Substitutions in a minibinder against a BrnT family toxin from Saprospirales

Target sequence: MPQFEWDENRNQSNLEKHSIGFEKAKEVFEDKNALEFRGTFGSELRILIIGKTLSRVLIALVYTMRSTVVRIISARSASNKEAKSYLEHNLSKQSQDEDEH

Starting binder sequence: MFTRKEKAEKLRKYFKKLGFTVKHGGKVYSPNSSEKQIFRALRYFFLYLSTLYDNLGDEPEVREFYEESLRILEEEFGVEEEYEEFLRE

Backbone model:
């Protein structure tokens, strides 16, 4: 379990705007089926994770790394497109996942 | 008009330059493989851009990255049809 941090003003704004607080949203880091996007963009790393909370709410969350600490920036309920992509891995399709190289 | 193979080669170089990777269920996808994997990665990249914009589009640097990335993909790599298909899904 990583250590988490966030700006409390951002947490309050996010809760007001999206009805999701970061304390709840961080639960997605325990989802072993999460979909995560990583890349170098501009001067700051922005990592996206789409995953489920313990209450089974699907969240789209943006974070960055401060050393080994996860800094949560934004979180909201997943869109339909995000949910579809998350579920493609978990659908009981025999050959849905292709071999990676 | 670029062939599918030509698009895949352009996309491979671009995603490699960005270091773009996708992790899903403990599996890591790299766009260094087959043409099929590159176009799979393209769909994920469109989703990445959409998600980033929806969460942080108010930030000027995120908005600029979003707009520039789409311009490059559509104008320089010719993937307008793939993007429109993604939008319709």
């Amino acid at each position: 379990m990583p250590q988490f941090e966030w700006d409390e003003n951002r947490n309050q704004s996010n809760l007001e705007k999206h009805s999701i607080g970061f304390e709840k949203a961080k639960e997605v880091f325990e989802d072993k089926n999460a979909l995560e996007f990583r890349g170098t963009f501009g001067s700051e790393l922005r990592i996206l994770i789409i995953g489920k909370t313990l209450s089974r709410v699907l969240i789209a969350l943006v974070y960055t790394m401060r050393s080994t600490v996860v800094r949560i920036i934004s979180a909201r309920s997943a869109s339909n497109k995000e949910a579809k992509s998350y579920l493609e891995h978990n659908l009981s399709k025999q050959s849905q996942d292709e071999d990676e190289h | 008009m670029f062939t599918r193979k030509e698009k895949a080669e352009k996309l491979r170089k671009y995603f490699k330059k960005l270091g773009f990777t996708v992790k899903h269920g403990g599996k890591v996808y790299s766009p260094n493989s087959s043409e099929k994997q590159i176009f799979r990665a393209l769909r994920y990249f469109f989703l990445y851009l959409s998600t980033l914009y929806d969460n942080l589009g108010d930030e000027p640097e995120v908005r600029e990255f979003y707009e520039e990335s789409l311009r490059i993909l559509e104008e320089e790599f010719g993937v307008e049809e793939e993007y429109e298909e993604f939008l319709r899904e």

All structures and changes in binding described here were computed, and none was measured.

The first mutant combined R40K and E59F. Binder Arg40, in helix 2, only grazed target Gln96, while loop residue Glu59 formed salt bridges with target Arg10 and Arg46. The pair was predicted to leave the stability of the complex essentially unchanged, and the starting design remained the parent. Lys40 found no lasting partner and Phe59 lay against target Arg10, suggesting that these salt bridges were replaceable.

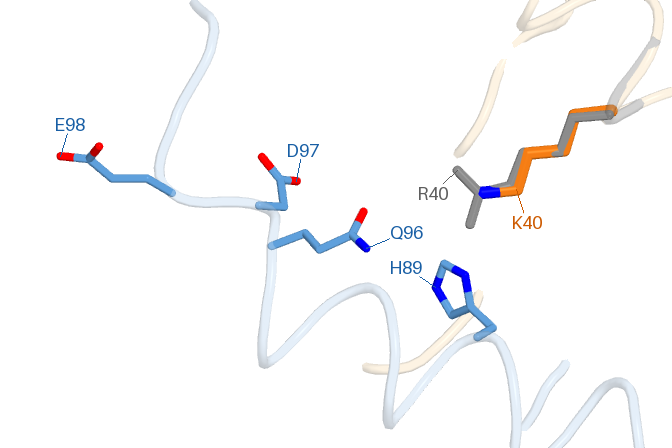
R40K near target Gln96 and Glu98, with the old side chain gray, the new one orange and target residues blue. These views use one predicted model apiece and draw its polar contacts as dashes; the description keeps to bonds found in a majority of the models.

K23L and H24M in strand 1 were combined with D54Y and L56W in helix 2. Binder Lys23 paired through its backbone with target Glu36, and His24 hydrogen-bonded to the backbone of target Asn33 and Tyr86. Asp54 formed a salt bridge with target Arg76, and Leu56 touched target Arg46, Val62 and Ile73. This mutant was predicted to destabilize the complex greatly and was discarded. Leu23 and Trp56 kept the old partners, but Met24 lost the hydrogen bonds, Tyr54 lost the salt bridge and the binder shifted. Removing polar anchors was a plausible cause.

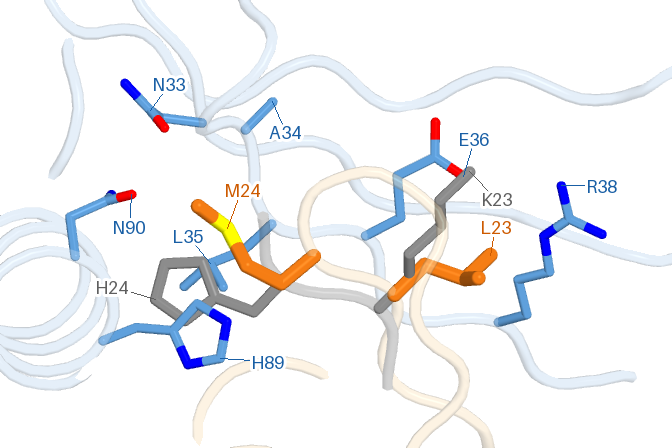
H24M and K23L beside target Asn33, Leu35, Glu36 and His89.

L47M and Y48R altered neighbors in helix 2. Binder Leu47 touched target Phe37, Lys81 and Glu82, and Tyr48 lay against target Phe37, Phe41 and Leu48. Destabilization was predicted, and the parent was kept. Met47 added target Ser85, while Arg48 lost Phe41 and moved its hydrogen bond from the backbone of target Arg46 to Gly39. A charged chain probably suited this hydrophobic patch less than a ring.

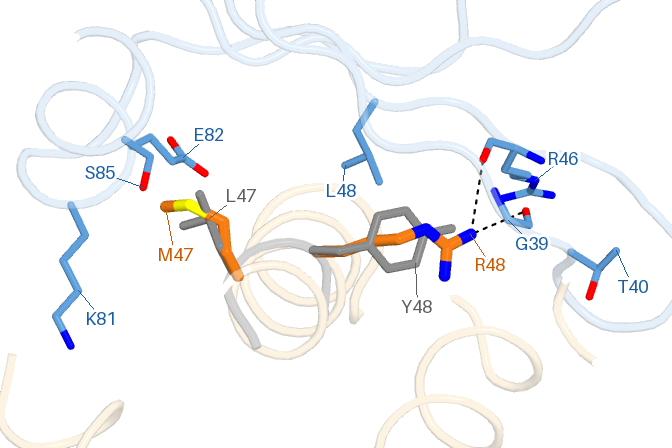
Y48R and L47M with target Gly39, Arg46, Leu48, Glu82 and Ser85.

F20E and L87E replaced binder Phe20, a loop residue resting on target Phe37, and Leu87 in helix 4, which brushed target Lys81. The complex was predicted to be far less stable, and neither substitution was retained. Glu20 left Phe37, Glu87 had no steady partner, and the binder shifted, losing backbone hydrogen bonds to target Glu36 and Thr40. The aromatic contact may have held the paired strands in place.

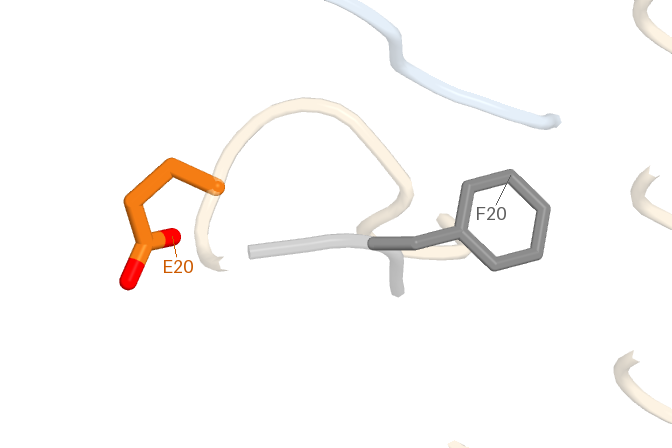
F20E, with the old binder laid onto the new pose and no target residue close enough to draw.

R40G was paired with R88Y in helix 4. Binder Arg40 had only its marginal contact with target Gln96, and Arg88 had no regular partner. No appreciable change in stability was predicted, so the parent stood. Neither new residue engaged the target, consistent with both being peripheral in this design.

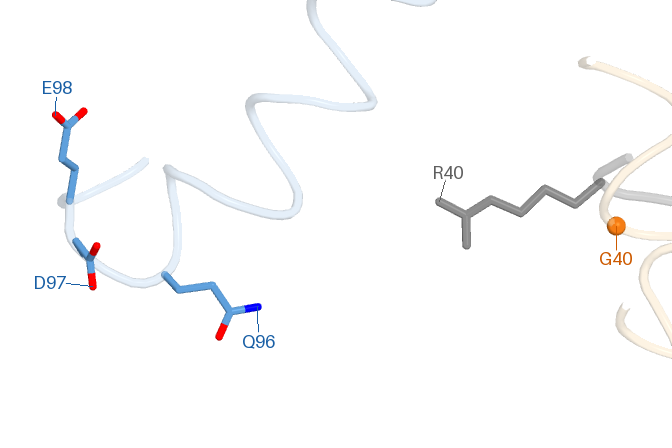
R40G near target Gln96, Asp97 and Glu98.

R88M changed the same unengaged binder arginine alone. It was predicted to be neutral and was not adopted. Met88 also stayed clear of the target, so the side chain here seemed to matter little.

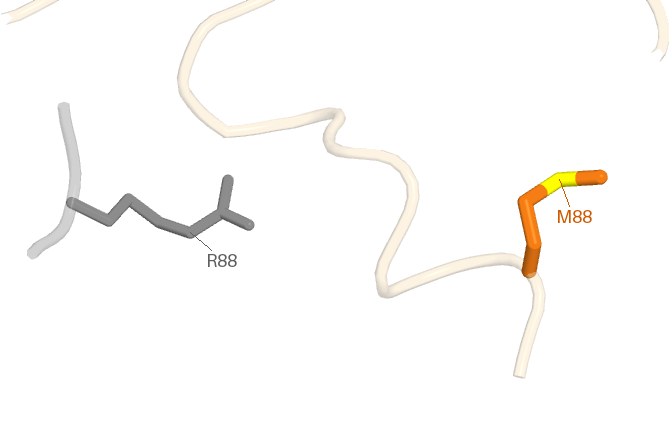
R88M, with the old binder laid onto the new pose and no target residue within drawing range.

Q37K, Y44K, D54E and L56Y all fell in helix 2. Binder Gln37 skimmed the target's acidic tail, Tyr44 covered target Leu35 and Phe37, Asp54 paired with target Arg76, and Leu56 touched target Arg46, Val62 and Ile73. Together they were predicted to destabilize the complex and were dropped. Lys37 remained marginal, and Glu54 and Tyr56 kept the old partners. Lys44 gained a salt bridge to target Glu88 but left Leu35, perhaps a poor exchange for aromatic packing.

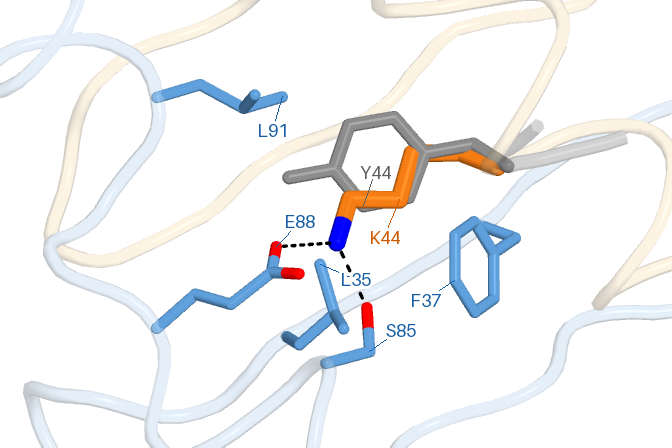
Y44K among target Leu35, Phe37, Ser85, Glu88 and Leu91.

N55W replaced binder Asn55 in helix 2, which touched target Val62 and hydrogen-bonded to target Ser74, Arg76 and the Ala60 backbone. The prediction was a less stable complex, and the parent was retained. Trp55 spread across target Ala60 to Val62 and Ser74 to Arg76 without those hydrogen bonds, and the distant binder His24 lost its own backbone partners. The rigid ring may have been too bulky to seat without disturbing the interface.

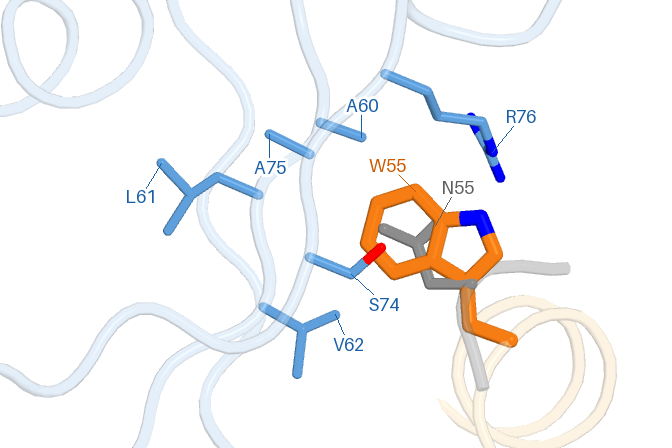
N55W against target Ala60, Val62, Ser74 and Arg76.

Y44F removed the hydroxyl from binder Tyr44, which lay over target Leu35 and Phe37. Predicted stability hardly moved, and the substitution was not kept. Phe44 preserved both contacts and reached target Leu91, suggesting that the ring did the work.

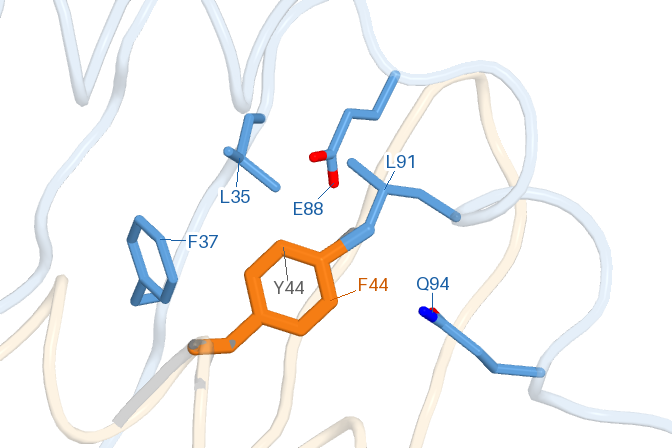
Y44F beside target Leu35, Phe37 and Leu91.

V22A and E89R changed binder Val22, which touched target Phe37 from strand 1, and the terminal Glu89, which grazed target Lys81 and Lys84. The pair was predicted to stabilize the complex and became the parent. Ala22 still touched Phe37, while Arg89 formed a backbone hydrogen bond to Lys81 and a salt bridge with target Glu88. Binder Tyr48 also gained contacts with target Arg38 and Gly39. Closer seating or better charge pairing could have been responsible, as neither substitution was tested alone.

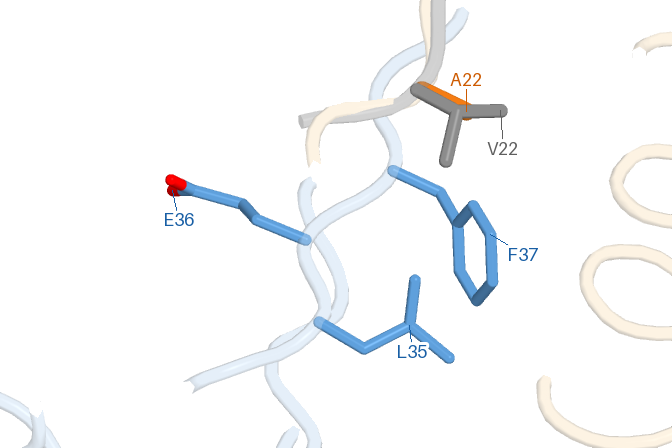
V22A next to target Leu35, Glu36 and Phe37.

A22Y and T51Q replaced binder Ala22, against target Phe37, and Thr51 in helix 2, which touched target Leu48 and hydrogen-bonded to Glu82. A large destabilization was predicted, leaving the parent in place. Tyr22 still met Phe37 and Gln51 added a hydrogen bond to target Arg76, but binder His24 lost target Tyr86 and binder Leu52 lost target Leu48. The larger side chains probably crowded the interface.

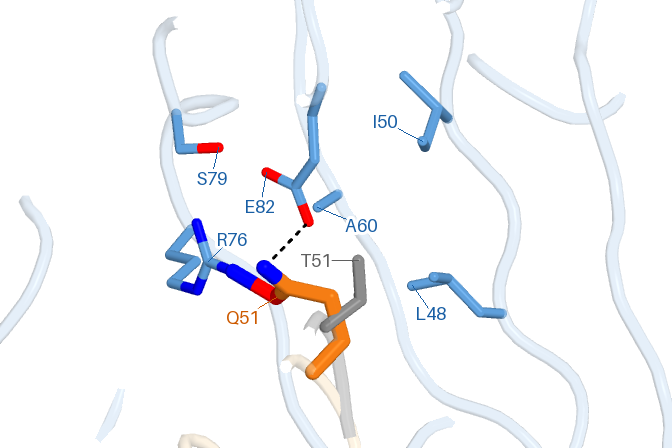
T51Q among target Leu48, Arg76 and Glu82.

E61D shortened binder Glu61 in helix 3, which touched target Phe41 and formed a salt bridge with target Arg46. It was predicted neither to stabilize nor to destabilize the complex and was set aside. Asp61 kept the salt bridge, and the lost Phe41 contact apparently counted for little.

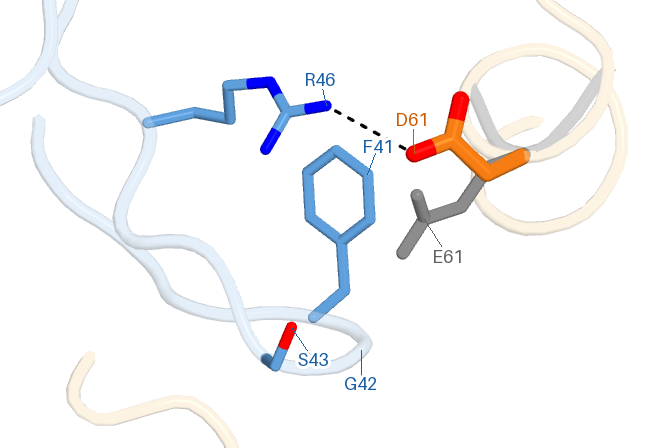
E61D near target Phe41 and Arg46.

G25Y, Y29F, Q37L and L52D were introduced together. Binder Gly25, in a loop, skirted target Lys32 and Ala34, Tyr29 in strand 2 and Gln37 had no steady partners, and Leu52 in helix 2 lay against target Phe41 and Leu48. The mutant was predicted to destabilize the complex severely and was discarded. It could not be placed reliably on the target, so its contacts were unknown. Burying the charge of Asp52 was one possible cause.

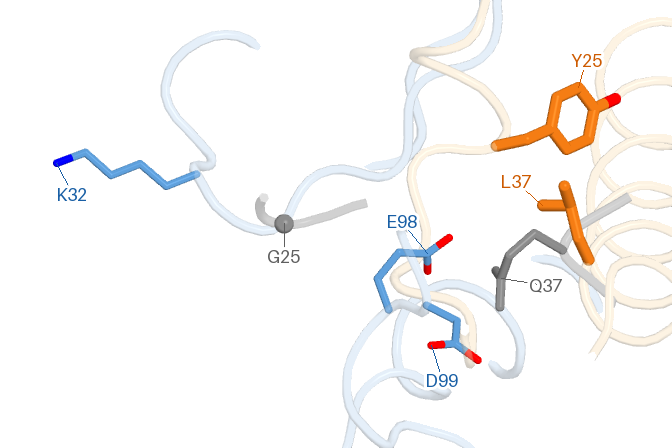
G25Y and Q37L laid onto the earlier design's pose, near target Lys32, Glu98 and Asp99.

N55D and E59D changed binder Asn55, hydrogen-bonded to target Ala60, Ser74 and Arg76, and Glu59, then paired with target Arg10. The complex was predicted to lose stability, and the parent was kept. Asp59 switched to target Arg46. Asp55 formed a salt bridge with Arg76 but gave up its other partners, while binder Asp54 lost its own bridge to Arg76. The adjacent carboxylates may have competed for one arginine.

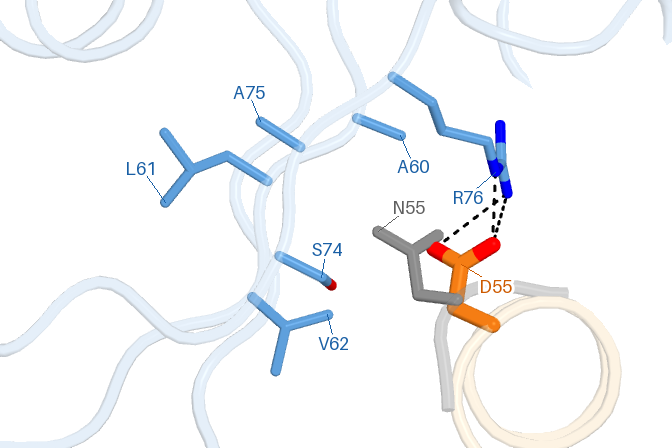
N55D with target Ala60, Val62, Ser74 and Arg76.

N55M replaced the same hydrogen-bonding binder asparagine alone. This substitution was predicted to stabilize the complex and was carried forward. Met55 made no hydrogen bonds but nestled among target Ala60, Val62, Ser74, Ala75 and Arg76, and binder Leu52 moved from target Leu48 to Val62. The site seemed to prefer a flexible nonpolar chain, which could fill it without the bulk of tryptophan or the charge of aspartate.

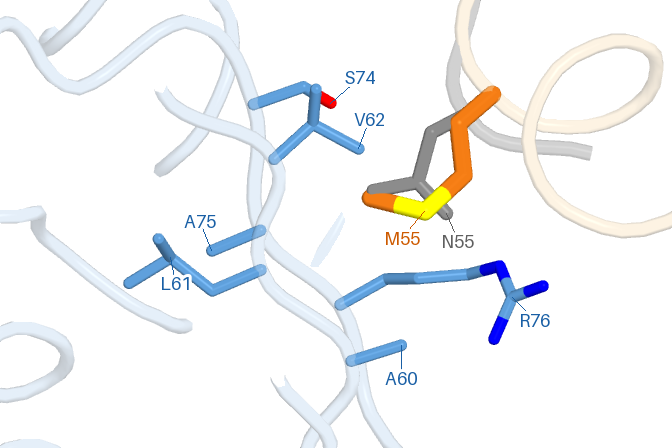
N55M among target Ala60, Val62, Ser74, Ala75 and Arg76.

T21S altered binder Thr21 in strand 1, whose backbone paired with that of target Arg38. Stability was predicted to stay about the same, and the parent was unchanged. Ser21 kept the hydrogen bond, which did not involve the side chain.

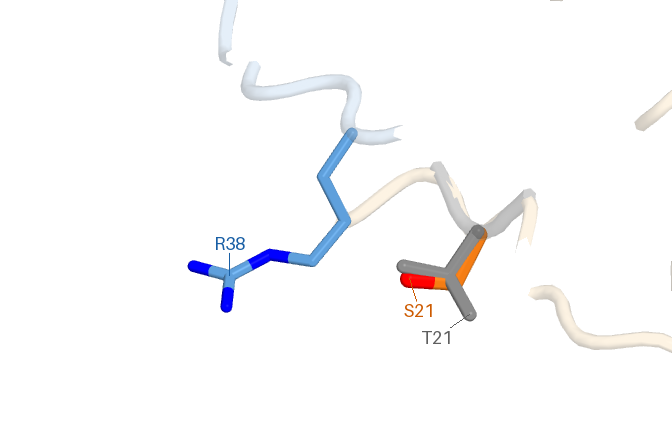
T21S opposite target Arg38.

T21S was then combined with G25K, Q37E and L56N. Binder Thr21 and Gly25 paired with the backbone of target Arg38 and Ala34, respectively, Gln37 was unengaged, and Leu56 touched target Val62 and Ile73. Stabilization was predicted, and all four substitutions entered the parent. Ser21 kept its pairing, Lys25 met target Asn33, Glu37 met target Leu91, and Asn56 hydrogen-bonded to target Arg46 and Ser74. Binder His24, Lys27 and Tyr29 also engaged target Asn90. Since T21S alone was neutral, the gain probably arose among the other three.

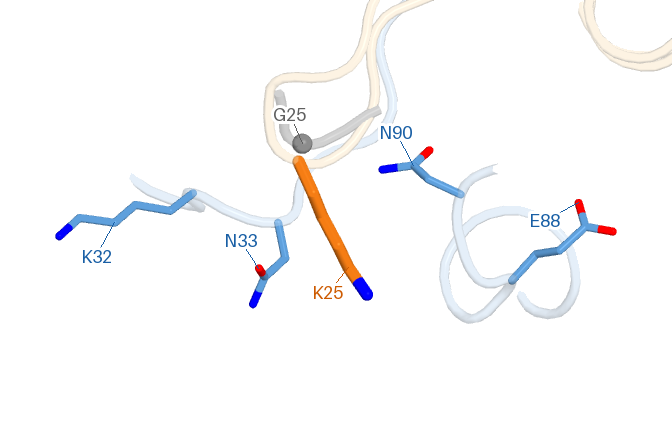
G25K near target Lys32, Asn33, Glu88 and Asn90.

F20D, A22I, R43Q and N56H were made together. Binder Phe20 and Ala22 both touched target Phe37, Arg43 in helix 2 formed a salt bridge with target Glu88, and Asn56 bonded to target Arg46 and Ser74. The mutant was predicted to be strongly destabilizing and was not retained. His56 kept the hydrogen bonds, but Gln43 lost its partner, Asp20 and Ile22 left Phe37, and flanking hydrogen bonds to the target backbone disappeared. As with F20E, uncovering Phe37 was a likely contributor.

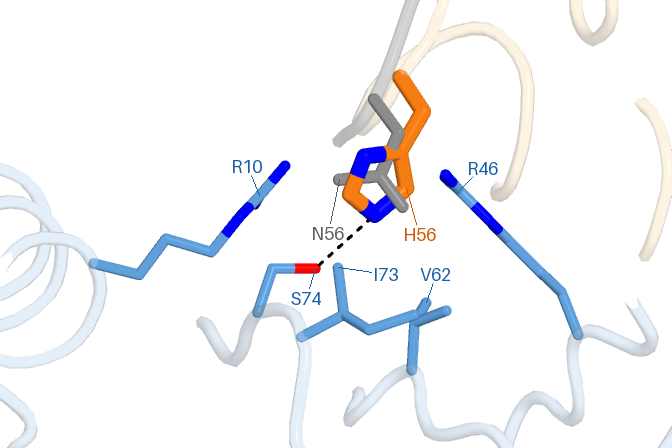
N56H with target Arg46, Val62 and Ser74.

L52A and E59Q replaced binder Leu52, now against target Arg46 and Val62, and Glu59, which bridged target Arg10 and Arg46. They were predicted to destabilize the complex, and the parent was kept. Ala52 touched only target Phe41, Gln59 hydrogen-bonded to Arg46, and binder Asn56 lost its hydrogen bonds. Because Glu59 had earlier proved replaceable in the models, lost leucine packing seemed the likelier cause.

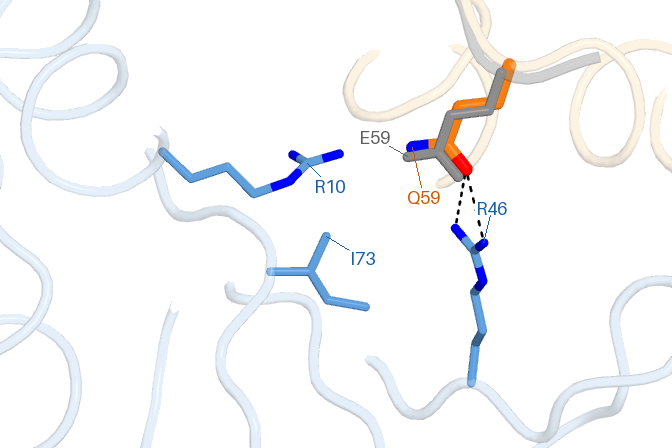
E59Q near target Arg10, Arg46 and Ile73.

The best design carried T21S, V22A, G25K, Q37E, N55M, L56N and E89R. It was predicted to form a far more stable complex than the starting design, with a confidently modelled interface.

Final binder sequence: MFTRKEKAEKLRKYFKKLGFSAKHKGKVYSPNSSEKEIFRALRYFFLYLSTLYDMNGDEPEVREFYEESLRILEEEFGVEEEYEEFLRR

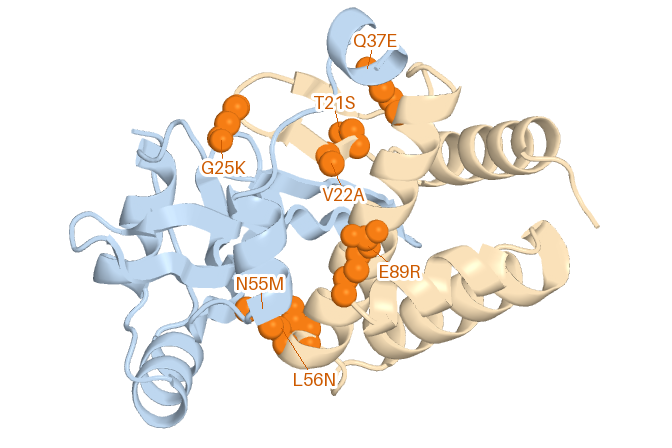
The final complex, with the target pale blue, the binder pale orange and side chains that differ from the start as orange spheres.

Overall, the predictions favored a binder that paired its backbone with target Glu36 to Thr40, anchored by His24, and surrounded target Phe37 with Phe20, a small residue at 22, an aromatic ring at 44, Leu47 and Tyr48. Along helix 2 they favored a compact Thr51, a hydrophobic Leu52 and a flexible nonpolar Met55 near target Val62, with Asp54 and Asn56 as polar partners for target Arg76, Arg46 and Ser74 and Arg43 facing target Glu88. Of the adopted substitutions, only N55M improved predicted binding when tested alone. Binder positions 21, 40, 59, 61 and 88 tolerated some change. The predictions disfavored tryptophan at 55 and, on the evidence of combined substitutions only, larger residues at 22 or 51 and charges at 20, 44, 48, 52 or 55.